The starting design is a 63-residue minibinder with four helices. It lays its first helix across a loop and neighbouring helices of the target, a phosphotyrosine protein phosphatase I domain-containing protein from Dermacoccaceae. All structures and binding effects described here are computed predictions, not measurements.

Target: MATTGTILIVCSGNVCRSPYIDLLLQDALRGSGVQVASAGTTALVDRPMEEGSLVRLRDRHGIDGSGFRARQLTPAMIAAADLVLCATRDHRAEVVRIEPAGLRRTFALTDFSDLVREMAPGVPAPSFLDEPGMSEVALVVSGAARRRSLVHPRSEESADIPDPFRRGDAAFERMADEIDAVIGPVIRALRS

Starting design: MNIEELTRAQIEWIVERLFIIAEHRGLTGEEFLERNPEALEYVERSIAFRAAFREEERRDAAR

This is the structural model for those sequences.
Amino acid sequence: MATTGTILIVCSGNVCRSPYIDLLLQDALRGSGVQVASAGTTALVDRPMEEGSLVRLRDRHGIDGSGFRARQLTPAMIAAADLVLCATRDHRAEVVRIEPAGLRRTFALTDFSDLVREMAPGVPAPSFLDEPGMSEVALVVSGAARRRSLVHPRSEESADIPDPFRRGDAAFERMADEIDAVIGPVIRALRS
Amino acid sequence: MNIEELTRAQIEWIVERLFIIAEHRGLTGEEFLERNPEALEYVERSIAFRAAFREEERRDAAR
């Protein structure tokens, strides 16, 4: 089965949090066939990624984000994505308000990480499980949704990636620390 | 693939994938297994892992 699918990363401005997550996943999933992009609910359209995120992608992960440009979230982007990952639970609620059909495939990043932590989707599946009409991302999403009864939700205090916009270097450091702390299970679940 | 070499997490994912695909095809899990009897081996292995895990928890709690 093809390792395909589309992931959309959402925050407010599409200049701090969602570009960082977007490029980190693009790099980690390179060669898998999974496509990653990002958008903002109130985007600073066409602006480059904020310096705080740029330098941390470069210094922590060796990723060049200088070509990134912010874009406005549209219903079409939500509809096309197999998975929507949001910086916060409020962003998740806003995405679902825009496109209610996305309810079961839209998650806050931290919540999704918790749901997929114990999954092992990298094993080749027997041929009787080939399903041409379902992307590998969609299968992982379905697995995550089914695990909601098995995983205790994290507290509201730890669920949201903090917004560093115009709040200085320490805020960007905290943003990157929190994303980096939860991204590993997400990468492992989506890498095939 | 050698089922005996798969970890608990790998078996459980195969079983979860099985039920997700069954639902996508409009089948119950039972209907899927009737049509794909080779899948039963994975389901039985998952059950065995769960039984062994619960026994281990009891031993750890007794310490």
């Amino acid at each position: 089965m093809a390792t395909t699918g589309t992931i959309l990363i959402v925050c407010s401005g599409n200049v701090c949090r969602s570009p960082y997550i977007d490029l980190l996943l693009q790099d980690a999933l390179r060669g898998s066939g999974v496509q990653v992009a990002s958008a903002g609910t109130t985007a600073l359209v066409d602006r480059p990624m904020e310096e705080g995120s740029l330098v941390r992608l470069r210094d922590r992960h060796g990723i060049d984000g200088s070509g990134f440009r912010a874009r406005q979230l549209t219903p079409a982007m939500i509809a096309a994505a197999d998975l929507v990952l949001c910086a916060t639970r409020d962003h998740r609620a806003e995405v679902v308000r825009i496109e209610p059909a996305g309810l079961r495939r839209t998650f806050a990043l931290t919540d999704f990480s918790d749901l997929v932590r114990e999954m092992a989707p990298g094993v080749p599946a027997p041929s009787f499980l080939d399903e041409p009409g379902m992307s590998e991302v969609a299968l992982v999403v379905s697995g995550a949704a089914r695990r909601r009864s098995l995983v205790h939700p994290r507290s509201e205090e730890s669920a949201d990636i903090p917004d560093p916009f115009r709040r200085g270097d320490a805020a960007f450091e905290r943003m990157a620390d929190e994303i980096d702390a939860v991204i590993g299970p997400v990468i492992r679940a989506l890498r095939s | 693939m050698n089922i005996e070499e798969l970890t608990r997490a790998q078996i459980e994912w195969i079983v979860e994938r099985l039920f997700i695909i069954a639902e996508h095809r409009g089948l119950t899990g039972e209907e899927f297994l009737e049509r794909n009897p080779e899948a039963l081996e994975y389901v039985e292995r998952s059950i065995a892992f769960r039984a062994a895990f619960r026994e281990e928890e009891r031993r750890d709690a007794a310490r």

Residues numbered above 100 belong to the target, and the others discussed belong to the binder. Along helix 1, Trp13, Ile14, Ile20 and Ile21 supply nonpolar contacts, while Glu16, Arg17, Glu23 and Arg25 form salt bridges with target Arg147, Glu136, Arg146 and Glu131, respectively. Binder Phe32, Asn36, Glu38, Ala39 and Tyr42 gather around target Phe128.

The first design changes Gln10 to Asn, Ile20 to Ala and Glu38 to Asn. Gln10 touches target Val123, Glu38 touches Phe128, and Ile20 rests against Met134, Leu139, Ser142 and Arg146. Predicted binding is weaker, and the starting design remains the current lead. No reliable pose emerges. Alanine probably leaves the space occupied by Ile20 underfilled, although all three shortened side chains may contribute.

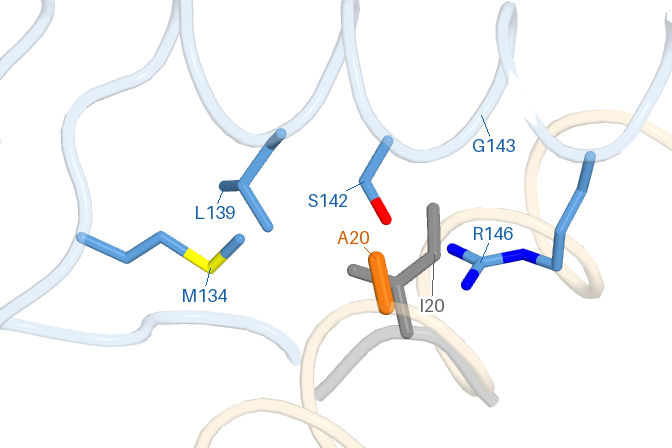
Ile20 to Ala, with the old side chain gray, the new one orange, and target Met134, Leu139, Ser142, Gly143 and Arg146 blue. Throughout, dashed lines are the polar contacts of just the one model drawn; only those that persist from model to model count as bonds in the text.

The next design changes Ile11 to Ala, Leu18 to Met and Ile47 to Ala. Neither isoleucine has a consistent target contact, and Leu18 only grazes target Leu129. The modelled interface improves, making this the current lead. Met18 lies against both Phe128 and Leu129, while the alanines remain outside the interface. Methionine's longer, flexible chain plausibly reaches this nonpolar patch better, though its effect is not isolated.

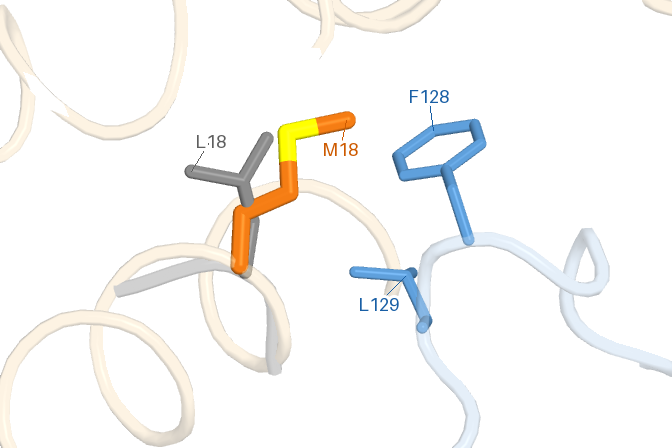
Leu18 to Met beside target Phe128 and Leu129.

On that background come Glu16 to Ala and Ile20 to Leu. Glu16 pairs with target Arg147, and Ile20 contacts Met134, Ser142 and Arg146. The design is inferior by the score and is set aside. Its placement on the target is uncertain, which could reflect the lost charge, leucine's different branching, or both.

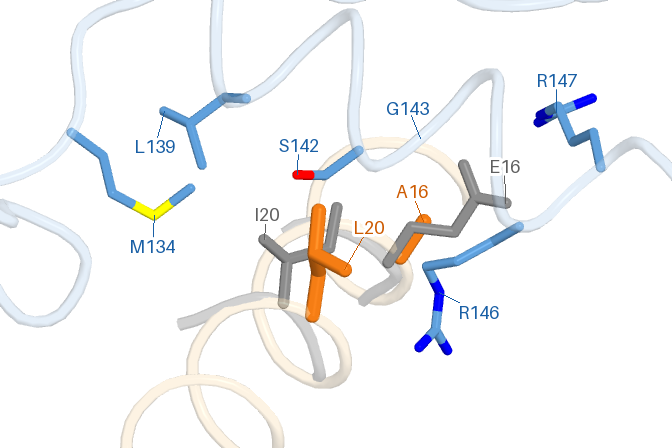
Ile20 to Leu and Glu16 to Ala, overlaid on the earlier pose near target Met134, Ser142, Arg146 and Arg147.

Another design combines Arg17 to Lys with Phe32 to Val. Besides its salt bridge to target Glu136, Arg17 touches Ala125, Leu129 and Leu139; Phe32, in helix 2, touches Phe128 and Leu129. Predicted binding is far weaker, so neither replacement is kept. No dependable pose is found. Lysine preserves the charge but not arginine's broad hydrogen-bonding group, and valine lacks the reach of an aromatic ring, so either could be responsible.

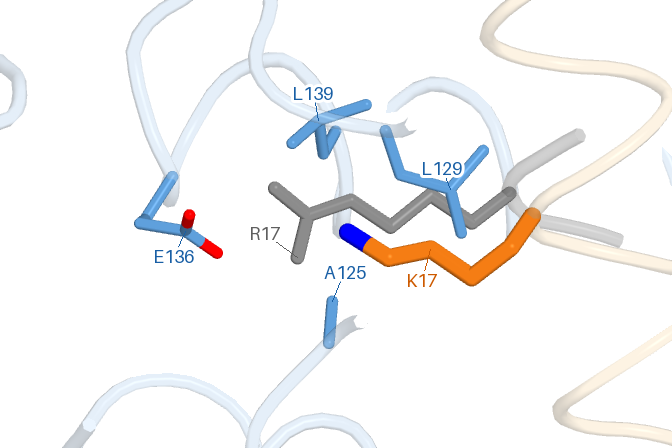
Arg17 to Lys, overlaid on the earlier pose among target Ala125, Leu129, Glu136 and Leu139.

Next come Gln10 to Lys and Glu16 to Asn, at positions that contact target Val123 and Arg147, respectively. This design is superior by the score and becomes the current lead. Lys10 still touches Val123, whereas Asn16 gives up the salt bridge and merely brushes Gly143 and Arg146. Nearby, binder Trp13 gains Ala125 and Leu129, and Ile14 exchanges Val123 for Phe128. The benefit may come from this resettling of helix 1, but it cannot be assigned to either replacement.

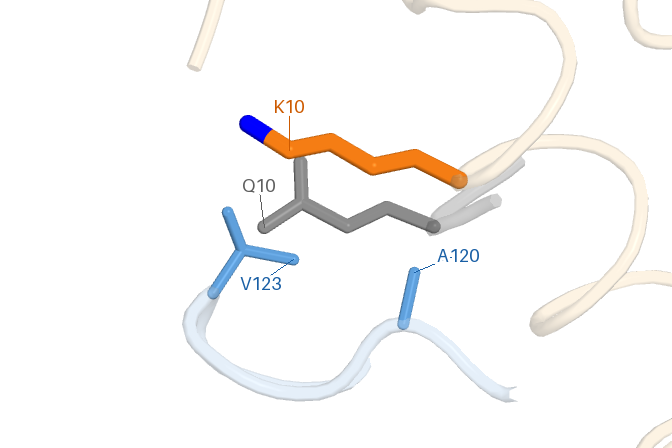
Gln10 to Lys near target Ala120 and Val123.

The following design changes Arg8 to Pro, Lys10 to Gln and Asn16 to Glu. Arg8 has no lasting target contact, Lys10 meets Val123, and Asn16 skims Gly143 and Arg146. The modelled interface deteriorates, and the current lead stands. Gln10 keeps the Val123 contact, Glu16 regains Arg147, and Pro8 stays clear of the target. Undoing the previous pair may be explanation enough, and proline, which lacks a backbone amide hydrogen, may also disturb helix 1.

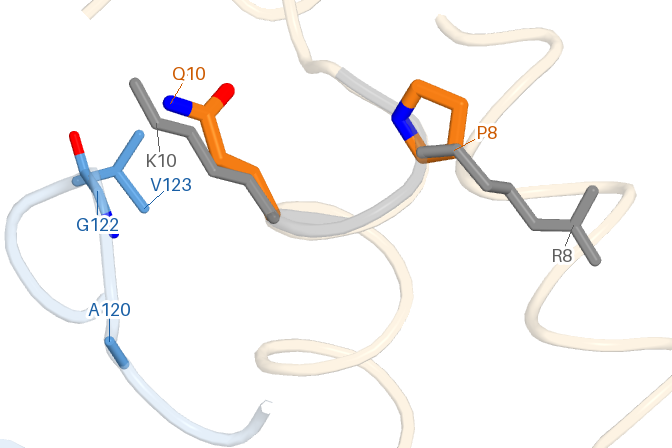
Lys10 to Gln and Arg8 to Pro, with target Ala120, Gly122 and Val123.

Also in helix 1, a design changes Ala9 to Val, Arg17 to Ala and Glu23 to Arg. Ala9 scarcely reaches target Ala120, while Arg17 and Glu23 pair with Glu136 and Arg146. The combination is predicted to impair binding and is dropped. In a shifted pose, Val9 meets Glu118 and Arg147, Ala17 still touches Leu129 and Leu139, and Arg23 finds no stable partner. Losing both salt bridges probably outweighs the new hydrogen bonds from binder Asn16 to Ser142 and Arg146.

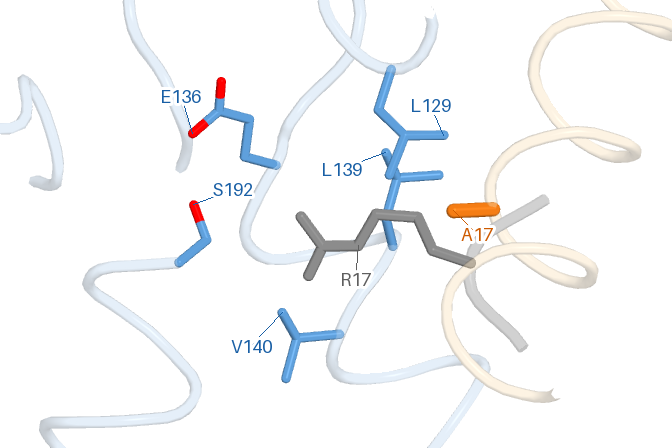
Arg17 to Ala, with target Leu129, Glu136 and Leu139.

The next replacements are Asn16 to Glu, Val43 to Phe and Glu56 to Asn. Asn16 lightly touches target Gly143 and Arg146, Val43 in helix 3 is outside the interface, and Glu56 in helix 4 pairs with Arg146. Predicted binding is stronger, and all three enter the current lead. Glu16 rests against Gly143 and restores the Arg147 salt bridge, while Phe43 makes no regular target contact. Target Arg146 loses its bridges to Glu23 and Glu56 but hydrogen-bonds to Asn56 and, through its backbone, to binder Arg59. This rearranged polar network may explain the gain, despite bringing two arginines close together.

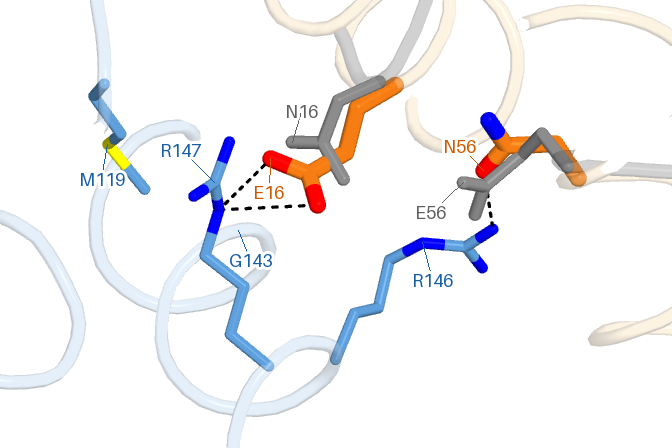
Asn16 to Glu and Glu56 to Asn, with target Gly143, Arg146 and Arg147.

A further design changes Ala39 to Val and Asp60 to Glu. Ala39 sits against target Phe128, and Asp60 forms a salt bridge with Arg146. The modelled interface deteriorates sharply, and both replacements are discarded. Val39 still touches Phe128, but Glu60 disengages. Binder Asn56 and Arg25 lose their hydrogen bonds to Arg146 and Asp130, although Glu23 regains Arg146. One or both sites may have little tolerance for a larger side chain.

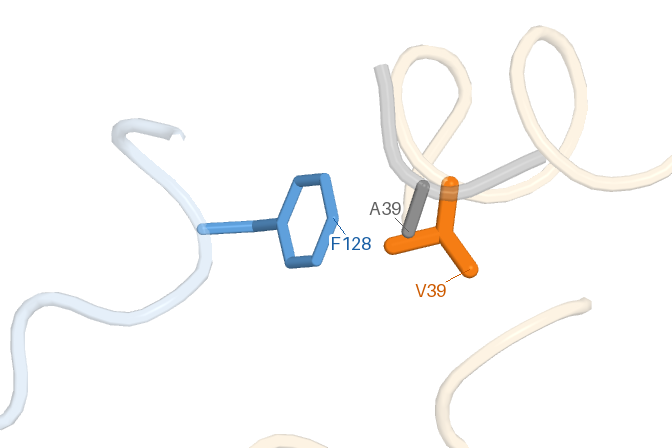
Ala39 to Val beside target Phe128.

Phe32 to Val, Ala39 to Tyr and Arg59 to Asp are then made together. The first two positions flank target Phe128, and Arg59 bonds to the backbone of Arg146. The design is far inferior by the score and is not retained. It cannot be placed reliably. Aspartate might seem a natural partner for Arg146, but any such benefit is probably overwhelmed by reshaping the Phe128 pocket or losing the backbone bond.

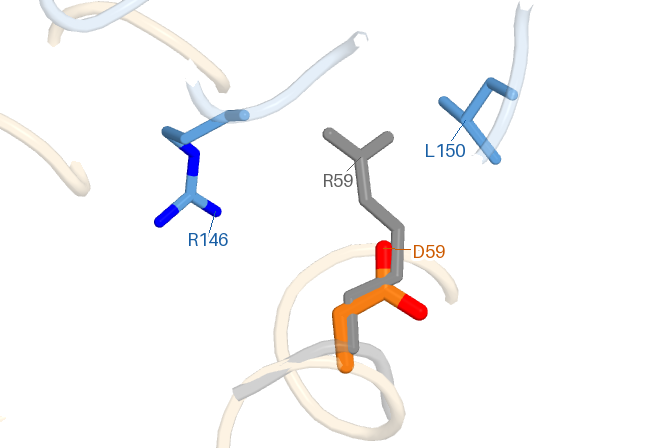
Arg59 to Asp, overlaid on the earlier pose near target Arg146 and Leu150.

Another design changes Ile14 to Leu, Glu16 to Ile and Phe32 to Ile. Ile14 contacts target Pro126, Phe128 and Leu129, Glu16 pairs with Arg147, and Phe32 meets Phe128. Predicted binding is much weaker, leaving the current lead in place. With no trustworthy pose, the cause can only be inferred: two side chains around Phe128 change shape just as a salt bridge is removed.

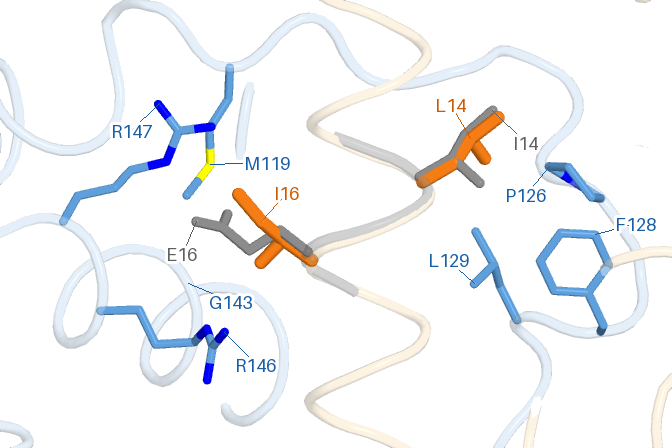
Ile14 to Leu and Glu16 to Ile, overlaid on the earlier pose with target Pro126, Phe128, Leu129 and Arg147.

Phe32 to Val is next paired with Asn56 to Ser, altering the ring beside target Phe128 and a hydrogen-bond partner of Arg146. The pair is predicted to impair binding severely and is rejected. The binding position is again unresolved. Every design with valine or isoleucine at position 32 has fared this way, which suggests that the ring matters, although it is never replaced alone.

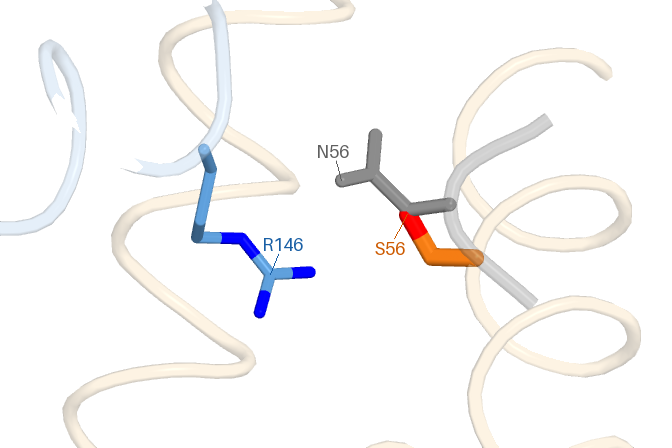
Asn56 to Ser beside target Arg146.

The next design changes Glu38 to Ile and Phe49 to Arg. Glu38 hydrogen-bonds to target Ser127 and leans on Phe128, which Phe49 in helix 4 only just reaches. By the score it is far inferior, and the current lead is unchanged. No convincing complex forms in the model. Isoleucine cannot make the side-chain hydrogen bond, and arginine may bring charge into nonpolar surroundings.

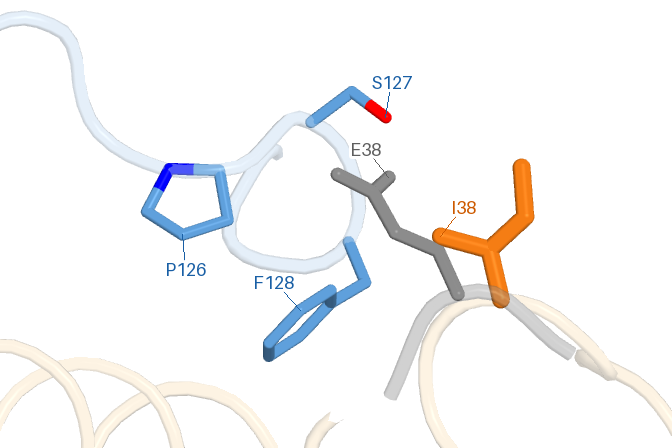
Glu38 to Ile, overlaid on the earlier pose with target Pro126, Ser127 and Phe128.

Arg25 to Glu and Ala39 to Glu follow. Arg25 engages target Glu131 and the backbone of Asp130, while Ala39 touches Phe128. Predicted binding is far weaker, and neither is carried forward. The model settles on no clear pose. Glu25 would probably repel the acidic target residues, and Glu39 would crowd a charge against an aromatic ring.

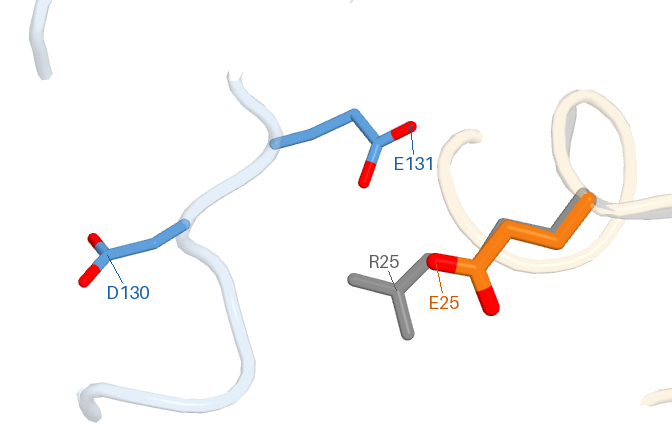
Arg25 to Glu, overlaid on the earlier pose beside target Asp130 and Glu131.

Another design changes Met18 to Phe, Phe32 to Trp and Arg59 to Leu. Met18 and Phe32 both touch target Phe128, and Arg59 bonds to the Arg146 backbone. The modelled interface deteriorates greatly, so the current lead holds. Phe18 keeps its contact, but Trp32 and Leu59 lose theirs, and binder Trp13, His24 and Arg25 lose touch with Pro121, Gly133 and Asp130. Larger rings may overfill the space around Phe128, and the lost Arg59 bond may add to the cost.

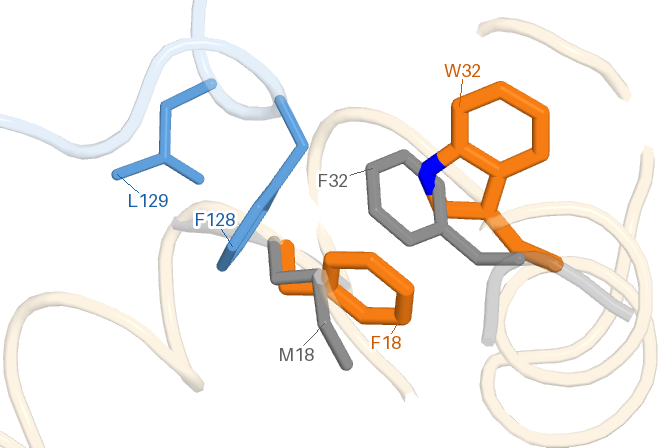
Met18 to Phe and Phe32 to Trp, with target Phe128 and Leu129.

The best design overall carries Gln10 to Lys, Ile11 to Ala, Leu18 to Met, Val43 to Phe, Ile47 to Ala and Glu56 to Asn, with position 16 back at glutamate. Its interface is modelled with confidence, and its predicted binding is far stronger than that of the starting design.

Final design: MNIEELTRAKAEWIVERMFIIAEHRGLTGEEFLERNPEALEYFERSAAFRAAFRENERRDAAR

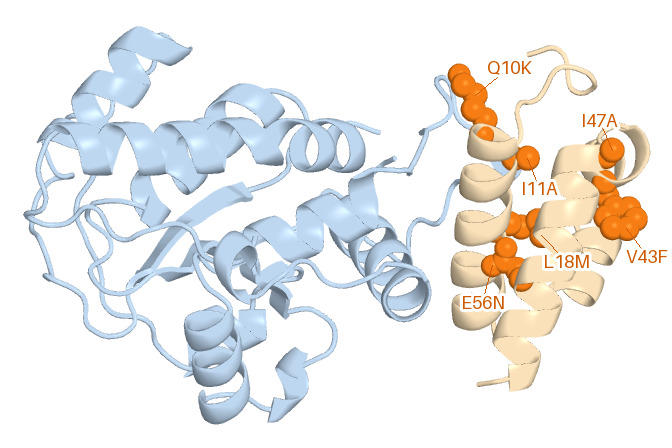
The final complex, with the target pale blue, the binder pale orange and side chains that differ from the start as orange spheres.

Against this target, the predictions favor a closely fitted, mostly nonpolar pocket for Phe128, built from binder Ile14, a flexible Met18, an aromatic Phe32, a small Ala39 and Tyr42, with Glu38 bonding to target Ser127 at its edge. Along helix 1, they favor substantial nonpolar side chains at Trp13, Ile20 and Ile21, flanked by complementary polar ones: Glu16 for target Arg147, Arg17 for Glu136, and His24 and Arg25 for Glu131. The Glu16 bridge appears negotiable, since one lead does without it. On helix 4, Asn56, Arg59 and Asp60 provide polar partners for target Arg146.

Because the replacements come in groups, what to avoid at any one position remains an inference. The predictions disfavor designs that shrink or enlarge Phe32, add bulk or charge at Ala39, reshape Ile20, remove the positive charge of Arg17 or Arg25, strip Glu38 of its carboxylate, or put proline in helix 1.